Student: How can a nanobody hold a site that mixes greasy leucines and prolines with exposed backbone and charges of both signs? The target is an aminomethyltransferase family protein from Pseudomonadota.

Target sequence: MVARSQYRGTIKRRTVLAHTAQAHAGVEVFHSEDPNQPCGMVVNAAAAPEGGVDCLVQLKLGALDTGSVHVGSPHGPTLAFLPLPYPLPAQTP

Starting nanobody: DVQLQASGGGSVQAGGSLRLSCVASQNVIYLALIGWYRQVPGSQRERVALIIYGETEYAGSVEGRFTISRDNAKNSIYLQMNNLKPEDSAVYYCRALYYGTYWGQGTQVTVSS

This is the structural model for those sequences.
Amino acid sequence: MVARSQYRGTIKRRTVLAHTAQAHAGVEVFHSEDPNQPCGMVVNAAAAPEGGVDCLVQLKLGALDTGSVHVGSPHGPTLAFLPLPYPLPAQTP
Amino acid sequence: DVQLQASGGGSVQAGGSLRLSCVASQNVIYLALIGWYRQVPGSQRERVALIIYGETEYAGSVEGRFTISRDNAKNSIYLQMNNLKPEDSAVYYCRALYYGTYWGQGTQVTVSS
């Protein structure tokens, strides 16, 4: 069973955009404050124009609150959460 | 580098209302994942309200009383807090996720019974 069902009660999940060094669809992601259980999974991934990978990640809503989220293991590359790509007339620094 | 400036806190009696504001240094609020969190000394910062790609999410303890919103022309996000309770007393922080995580400096809300 997927790790998202391990917690009691209703767990809210969201799919967000993220950037990371390396990822592929199906890889689990792990939160720094609960490293023994996955907090989500990479749904889809594509090479980013600037290097690395842009991905859609489904994760527990609480994983966005504090700490960091890591790909593949609690020690893997971090996710940098991205804004919506639309409408993006220009990328800001 | 996005800088966030929160304001609008203060003291109010229970049942009262306050509106918090948060101004971003760049015109990015319309694309960011944005939200409000709060912290009581000695506790972890807790989620109050988020806008995630146009969808809102509220903590159960504030749903129906608080409303998160944004004004893209003013590069600002807001938290309208109605029917305030003493347990709402905290430092409130605005937050933006835009190629990274950015926090405001916080604004104190104190609700007396």
């Amino acid at each position: 069973m997927v790790a998202r069902s391990q917690y009691r009660g209703t767990i809210k999940r969201r799919t967000v955009l993220a950037h990371t060094a390396q990822a592929h669809a199906g890889v689990e992601v792990f939160h720094s404050e609960d490293p023994n259980q996955p907090c989500g999974m990479v749904v889809n991934a594509a090479a980013a124009p600037e290097g690395g990978v842009d991905c859609l990640v489904q994760l527990k809503l609480g994983a966005l609150d504090t700490g960091s989220v890591h790909v593949g293991s609690p020690h893997g590359p971090t996710l940098a959460f991205l804004p919506l790509p639309y409408p993006l007339p220009a990328q800001t620094p | 580098d996005v800088q966030l400036q929160a304001s609008g806190g203060g003291s109010v009696q229970a049942g009262g209302s306050l509106r918090l504001s948060c101004v971003a240094s760049q015109n990015v609020i319309y694309l960011a994942l944005i939200g409000w969190y709060r912290q009581v000394p000695g506790s972890q910062r807790e989620r109050v309200a988020l806008i995630i790609y146009g969808e809102t999410e509220y903590a159960g303890s504030v749903e129906g009383r608080f409303t998160i919103s944004r004004d893209n022309a003013k590069n600002s996000i807001y938290l309208q807090m109605n029917n305030l309770k003493p347990e709402d007393s905290a430092v409130y922080y605005c937050r933006a996720l835009y190629y990274g995580t950015y926090w405001g400096q916080g604004t104190q809300v104190t609700v007396s019974s």

Tutor: It has to cover nonpolar surface while offering partners to the polar groups it buries. All structures and outcomes here come from a structural model, so they are plausible predictions that no experiment has checked. Numbering is sequential along each chain, with no antibody scheme.

At the start, the binder's framework Y37 and R47 and its CDR3 R95 surround target D65. In CDR2, E57 pairs with target K12 and R14, and Y53 lies against target V16 and L84. CDR1 and CDR3 follow the target's proline-rich loop from F81 to P87.

Student: Mutations are always in the binder, and each candidate is compared with the parent, the best design so far. What does L33F+Y53F do?

Tutor: It scores below the parent. F33 in CDR1 reaches target L64, and that loop gains backbone hydrogen bonds. But F53 lacks the hydroxyl of Y53, and the bonds to the backbone of target L17 and L82 disappear, a loss that may outweigh the gains.

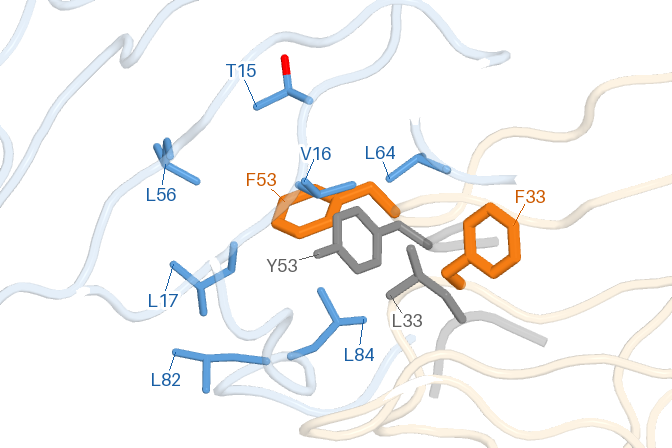
L33F+Y53F near target V16, L17, L64 and L84, with old side chains gray, new ones orange and target residues blue. These views use one predicted model apiece and draw its polar contacts as dashes; a bond that most other predictions lack is treated as absent in the text.

Student: And L33D+L97S, in CDR1 and CDR3?

Tutor: That falls far below the parent, and the model cannot place it reliably. Neither leucine has a steady contact, but polar replacements may suit the greasy surroundings poorly or unsettle the loops.

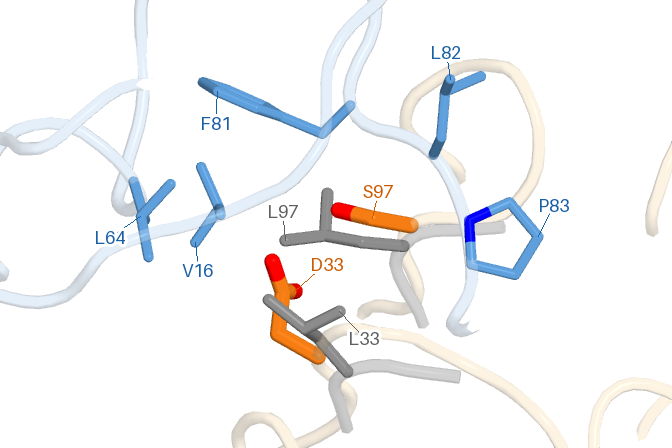
L33D+L97S near target V16, L64 and F81.

Student: What about Y30D+L50N+Y99P, one in each CDR?

Tutor: It scores far below, with no dependable binding mode. In the parent, Y30 rests on target P87 and Y99 bonds backbone to backbone with target F81. Proline has no amide hydrogen to donate, which could matter, though any of the three might be responsible.

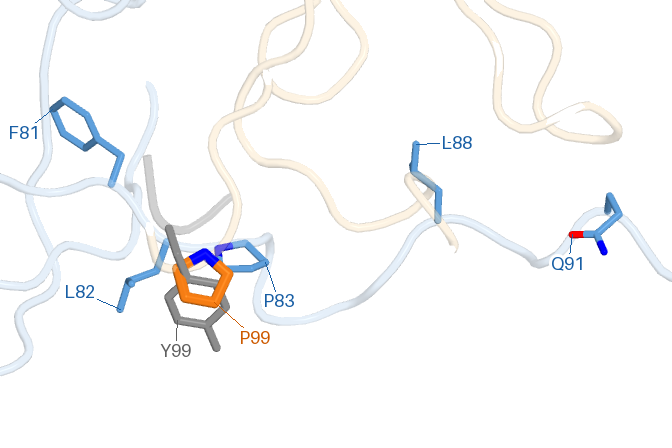
Y99P near target F81, L82 and P83.

Student: How does L31R+L50Y+I52L fare?

Tutor: Below the parent, despite new contacts. R31 bonds to the backbone of target L84, while in CDR2, Y50 meets target L61 and L52 meets target R14 and V16. Binder Y99 loses its bond to target F81, so perhaps these gains come with a shift that costs CDR3.

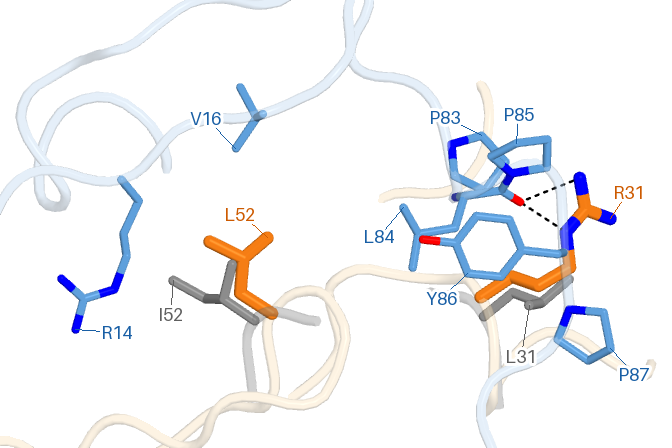
L31R and I52L near target R14, V16, L84 and Y86.

Student: Suppose we take L31I+Y53R+E57D.

Tutor: The score is about level. I31 only grazes the target, and D57 keeps both salt bridges. R53 stays against target L84 and bonds to the backbone of target T15, possibly making up for the tyrosine's bonds. Binder Y30 and Y58 gain backbone bonds, while Y99 loses one. The parent stays.

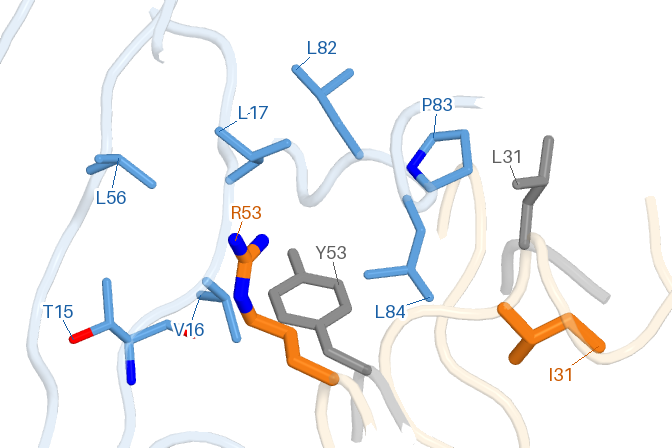
L31I+Y53R near target T15, V16 and L84.

Student: What comes of L31V+Y53W?

Tutor: This candidate scores below the parent. V31 makes only glancing contact. W53 covers target V16, L17, L56 and L84 but, like phenylalanine, makes no bonds to the backbone there. That suggests nonpolar coverage alone is not enough at this position.

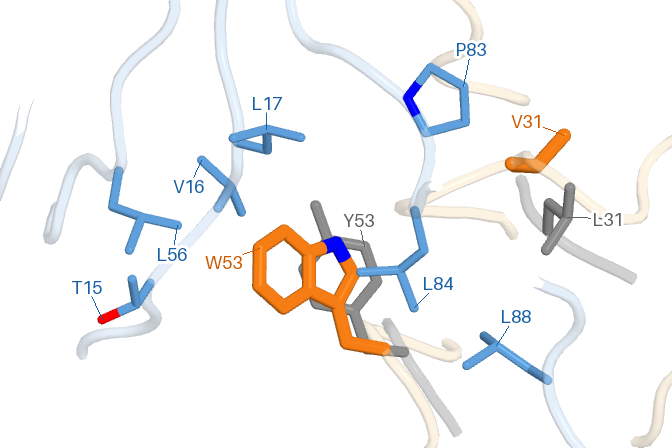
L31V+Y53W near target V16, L17, L56 and L84.

Student: And L33I+I52A?

Tutor: Below the parent. I33 brushes target V16 and L82, and binder E55 gains a salt bridge to target R14. A52 gives up the isoleucine's light touch on target R14, L61 and L64, and may leave a gap.

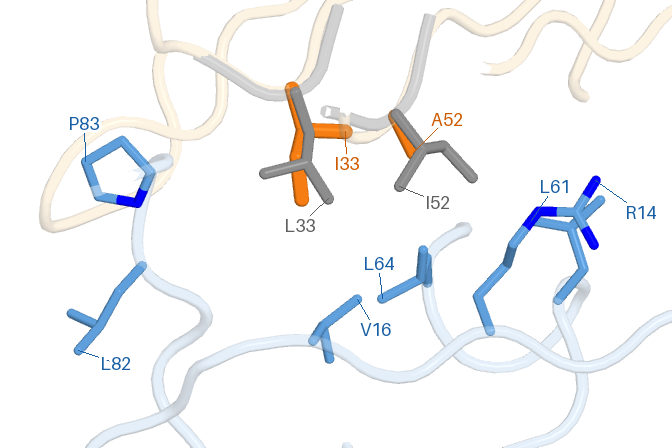
L33I+I52A near target R14, V16, L61 and L82.

Student: What happens with Y98W+Y99R, both in CDR3?

Tutor: It roughly ties, so neither is kept. W98 sits on target P83 as the tyrosine does. R99 loses contact with that proline but keeps target L82 and the bond to target F81, which uses only main-chain atoms.

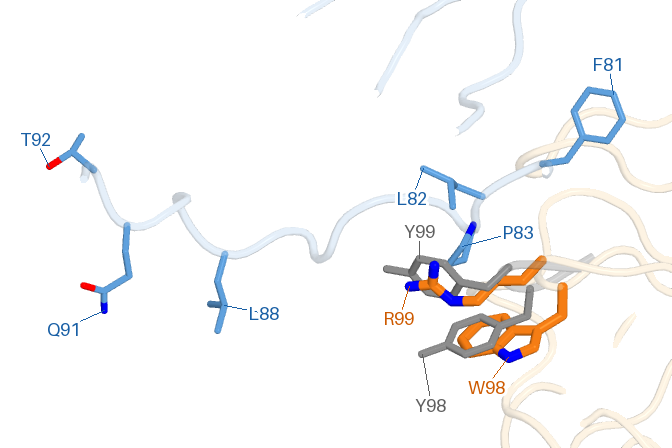
Y98W+Y99R near target F81, L82 and P83.

Student: How about I52T+Y53K, in CDR2?

Tutor: It lands far below the parent, without a trustworthy placement. Two largely nonpolar neighbours turn polar together, probably a poor match for target V16 and L84. Charge at 53 is not a full explanation, since the candidate with arginine there holds level.

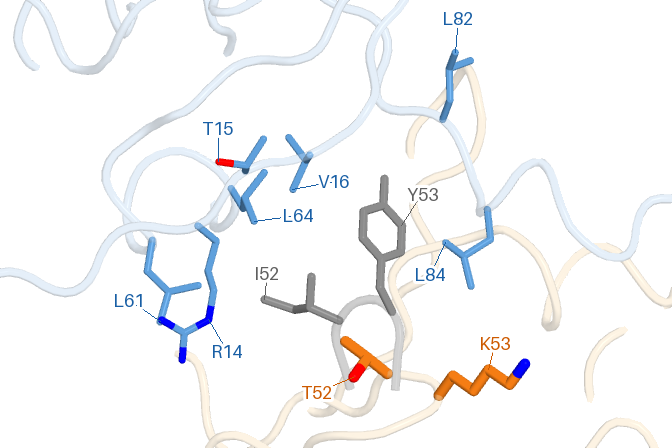
I52T+Y53K, laid onto the parent's pose, near target R14, V16 and L84.

Student: Where does E57D+Y99H come out?

Tutor: Above the parent, and it takes over that role. The shorter D57 still pairs with target K12 and R14. H99 keeps target P83 but loses L82 and the bond to F81. Elsewhere, binder L31 meets target Y86, L50 meets target L61, and Y58 bonds to target K12. The interface may settle more snugly, but neither mutation can take sole credit.

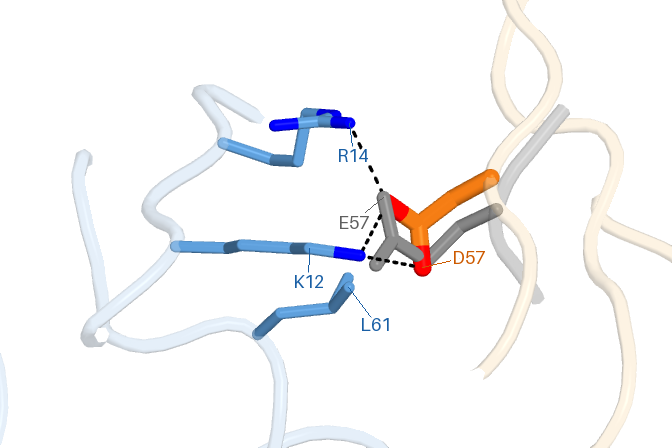
E57D near target K12, R14 and L61.

Student: From that parent, what does D57Y+Y98F give?

Tutor: A score far below it, and no reliable model of the complex. Y98F removes just a hydroxyl, whereas D57Y puts a bulky neutral ring where an acid meets target K12 and R14. The lost charge pairing is the likelier cause.

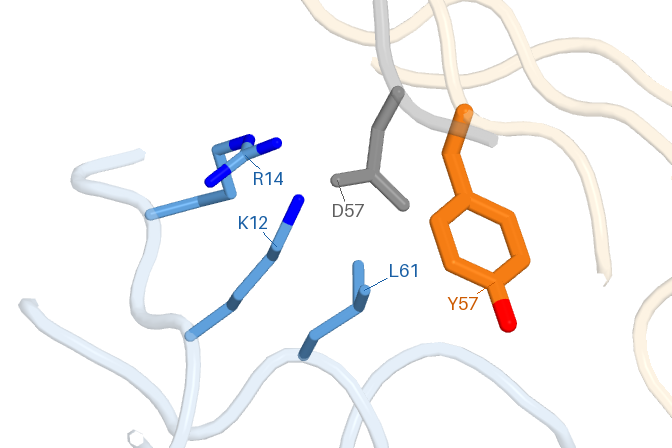
D57Y near target K12, R14 and L61.

Student: And L33I+H99Y+T101S?

Tutor: Essentially no change, so the parent stands. The restored Y99 adds contact with target L82, I33 skims target V16, and CDR3 position 101 has no steady partner either way. Position 99 seems fairly tolerant.

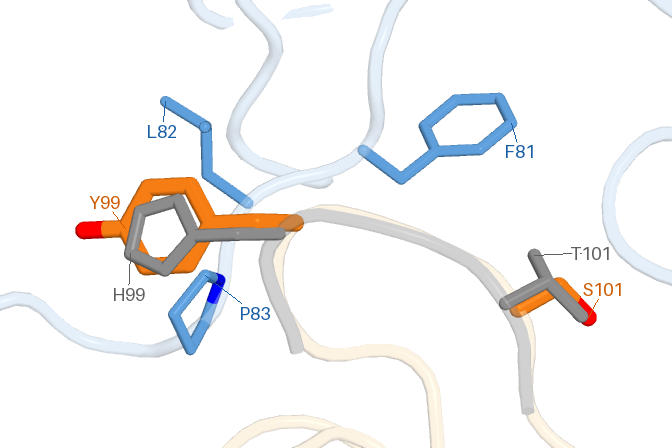
H99Y and T101S near target F81, L82 and P83.

Student: What about Y30P+L33V, in CDR1?

Tutor: It scores about even and is not kept. P30 gives up target P87 and just brushes Q91, while V33 loses the leucine's faint contacts. The tyrosine's contact with P87 therefore looks dispensable.

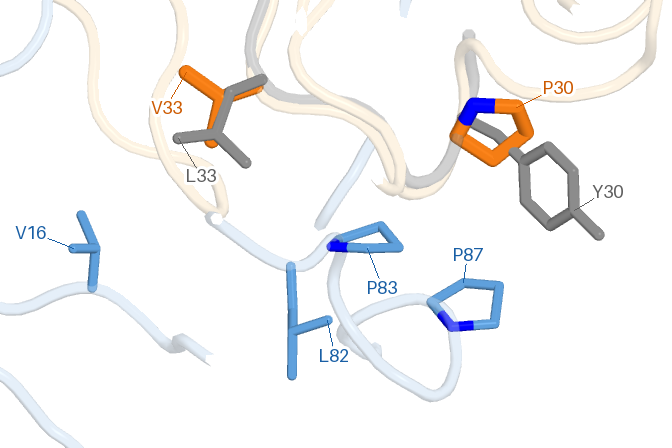
Y30P+L33V near target V16, L82 and P87.

Student: How does L31I+L97Y do?

Tutor: Far below the parent. Y97 stays on target F81 and adds a bond to its backbone. But the parent's L31 bonds to the backbone of target L84 and lies against L84, Y86 and P87, and I31 loses nearly all of that. Binder Y30 takes up part of the job, while R47 and L50 lose packing on target D65 and L61. The pair may displace the binder.

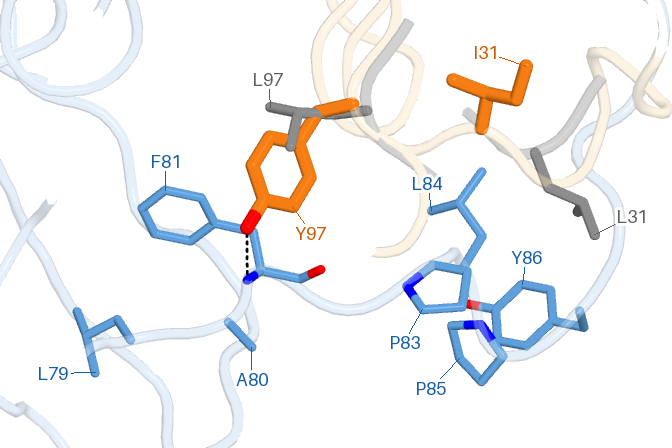
L31I+L97Y near target F81, L84 and Y86.

Student: Then Y53H+R95P?

Tutor: The score drops far below the parent's, and the binder's position becomes uncertain. Histidine may not reach the backbone groups that Y53 bonds to. Proline cannot replace the bond from R95 to the backbone of target L64, and could distort the base of CDR3.

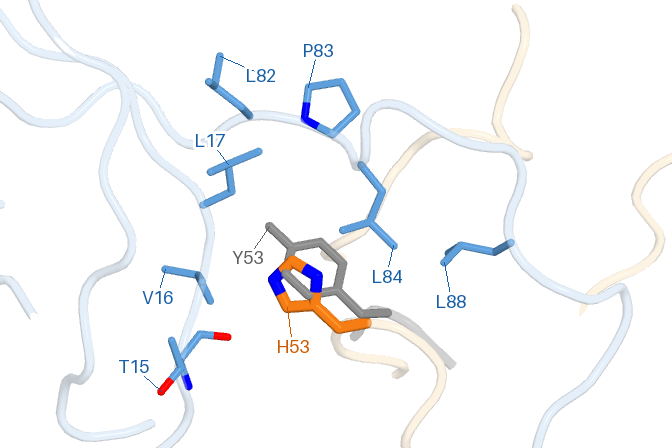
Y53H near target V16, L17, L82 and L84.

Student: What does L33M+R95N do?

Tutor: This one scores below the parent. M33 rests against target V16, but N95 loses the arginine's contacts with target L64 and D65. Asparagine is probably too short, and it offers that acidic spot no positive charge.

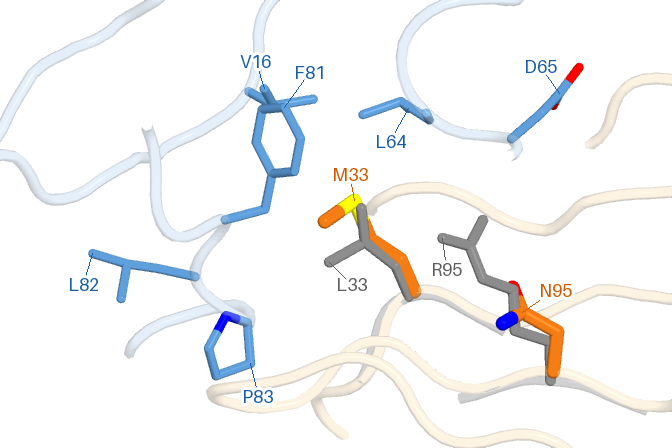
L33M+R95N near target V16, L64 and D65.

Student: And V28I+L33I+T101S?

Tutor: It scores above the parent and replaces it. I28 in CDR1 and S101 have no steady target contact, and I33 only grazes target V16 and L82, so the contacts do not explain the gain. L33I+T101S merely ties when combined with H99Y, which points to V28I or to keeping H99.

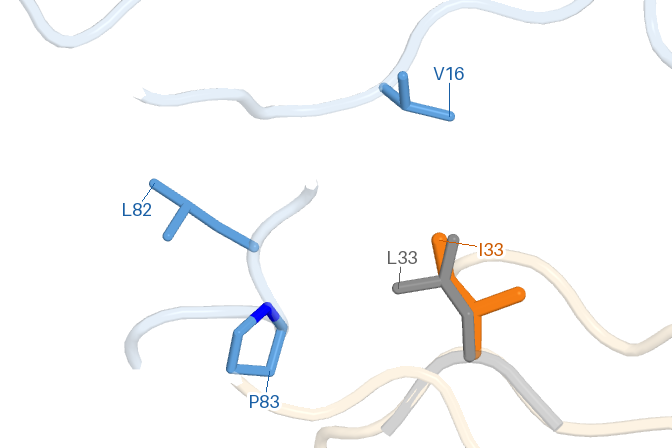
L33I near target V16, L82 and P83.

Student: What follows from L31T+T56I?

Tutor: A score above the parent, so both carry forward. T31 keeps the leucine's backbone bond to target L84 and its contacts with L84, Y86 and P87. In CDR2, I56 trades a light touch on target R14 for packing against P93. Binder Y53 gains target P83 and L97 gains target L64 and F81, though L50 leaves target L61. The added nonpolar contact plausibly helps.

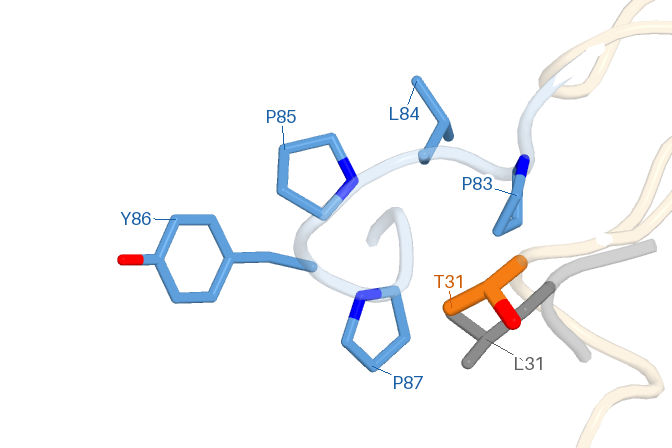
L31T near target L84, Y86 and P87.

Student: What about I33Q+Y98L?

Tutor: It ends up far below the parent. L98 still meets target P83, though without an aromatic face for the proline ring. Q33 loses the isoleucine's packing on target V16 and sits loosely among V16, L64, F81 and L82, where its amide probably lacks partners. Either could contribute.

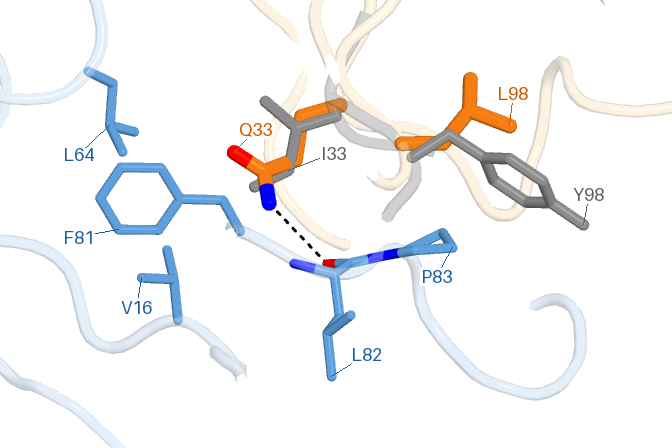
I33Q+Y98L near target V16, L64, F81 and P83.

Student: Which design is best overall?

Tutor: The one carrying V28I+L31T+L33I+T56I+E57D+Y99H+T101S. It scores far above the start, and its interface is predicted with confidence.

Final sequence: DVQLQASGGGSVQAGGSLRLSCVASQNIIYTAIIGWYRQVPGSQRERVALIIYGEIDYAGSVEGRFTISRDNAKNSIYLQMNNLKPEDSAVYYCRALYHGSYWGQGTQVTVSS

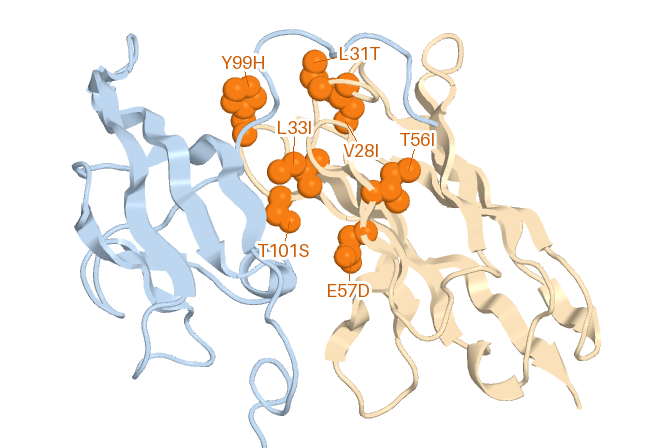
The final complex, with the target pale blue, the binder pale orange and the side chains that differ from the start as orange spheres.

Student: So what does this target want from a binder?

Tutor: The predictions favor charge pairing around a nonpolar middle. Binder Y37, R47 and R95 gather at target D65, though the first two are never varied. Acids at 55 and 57 meet target R14 and K12. Position 53 does best with a side chain that both packs and bonds to backbone, as tyrosine does.

Along the target's proline-rich loop, the favored design has backbone bonds from T31 to target L84 and from H99 and G100 to target F81, with an aromatic at 98 on target P83. Aliphatic residues at 33, 52, 56 and 97 supply further packing, while 30 and 99 allow some variety.

The predictions disfavor polar groups at 33, small residues at 52, rings that only pack at 53, proline in CDR3, and losing the charge at 57 or 95. Since these mutations all come in combinations, each single preference remains an inference.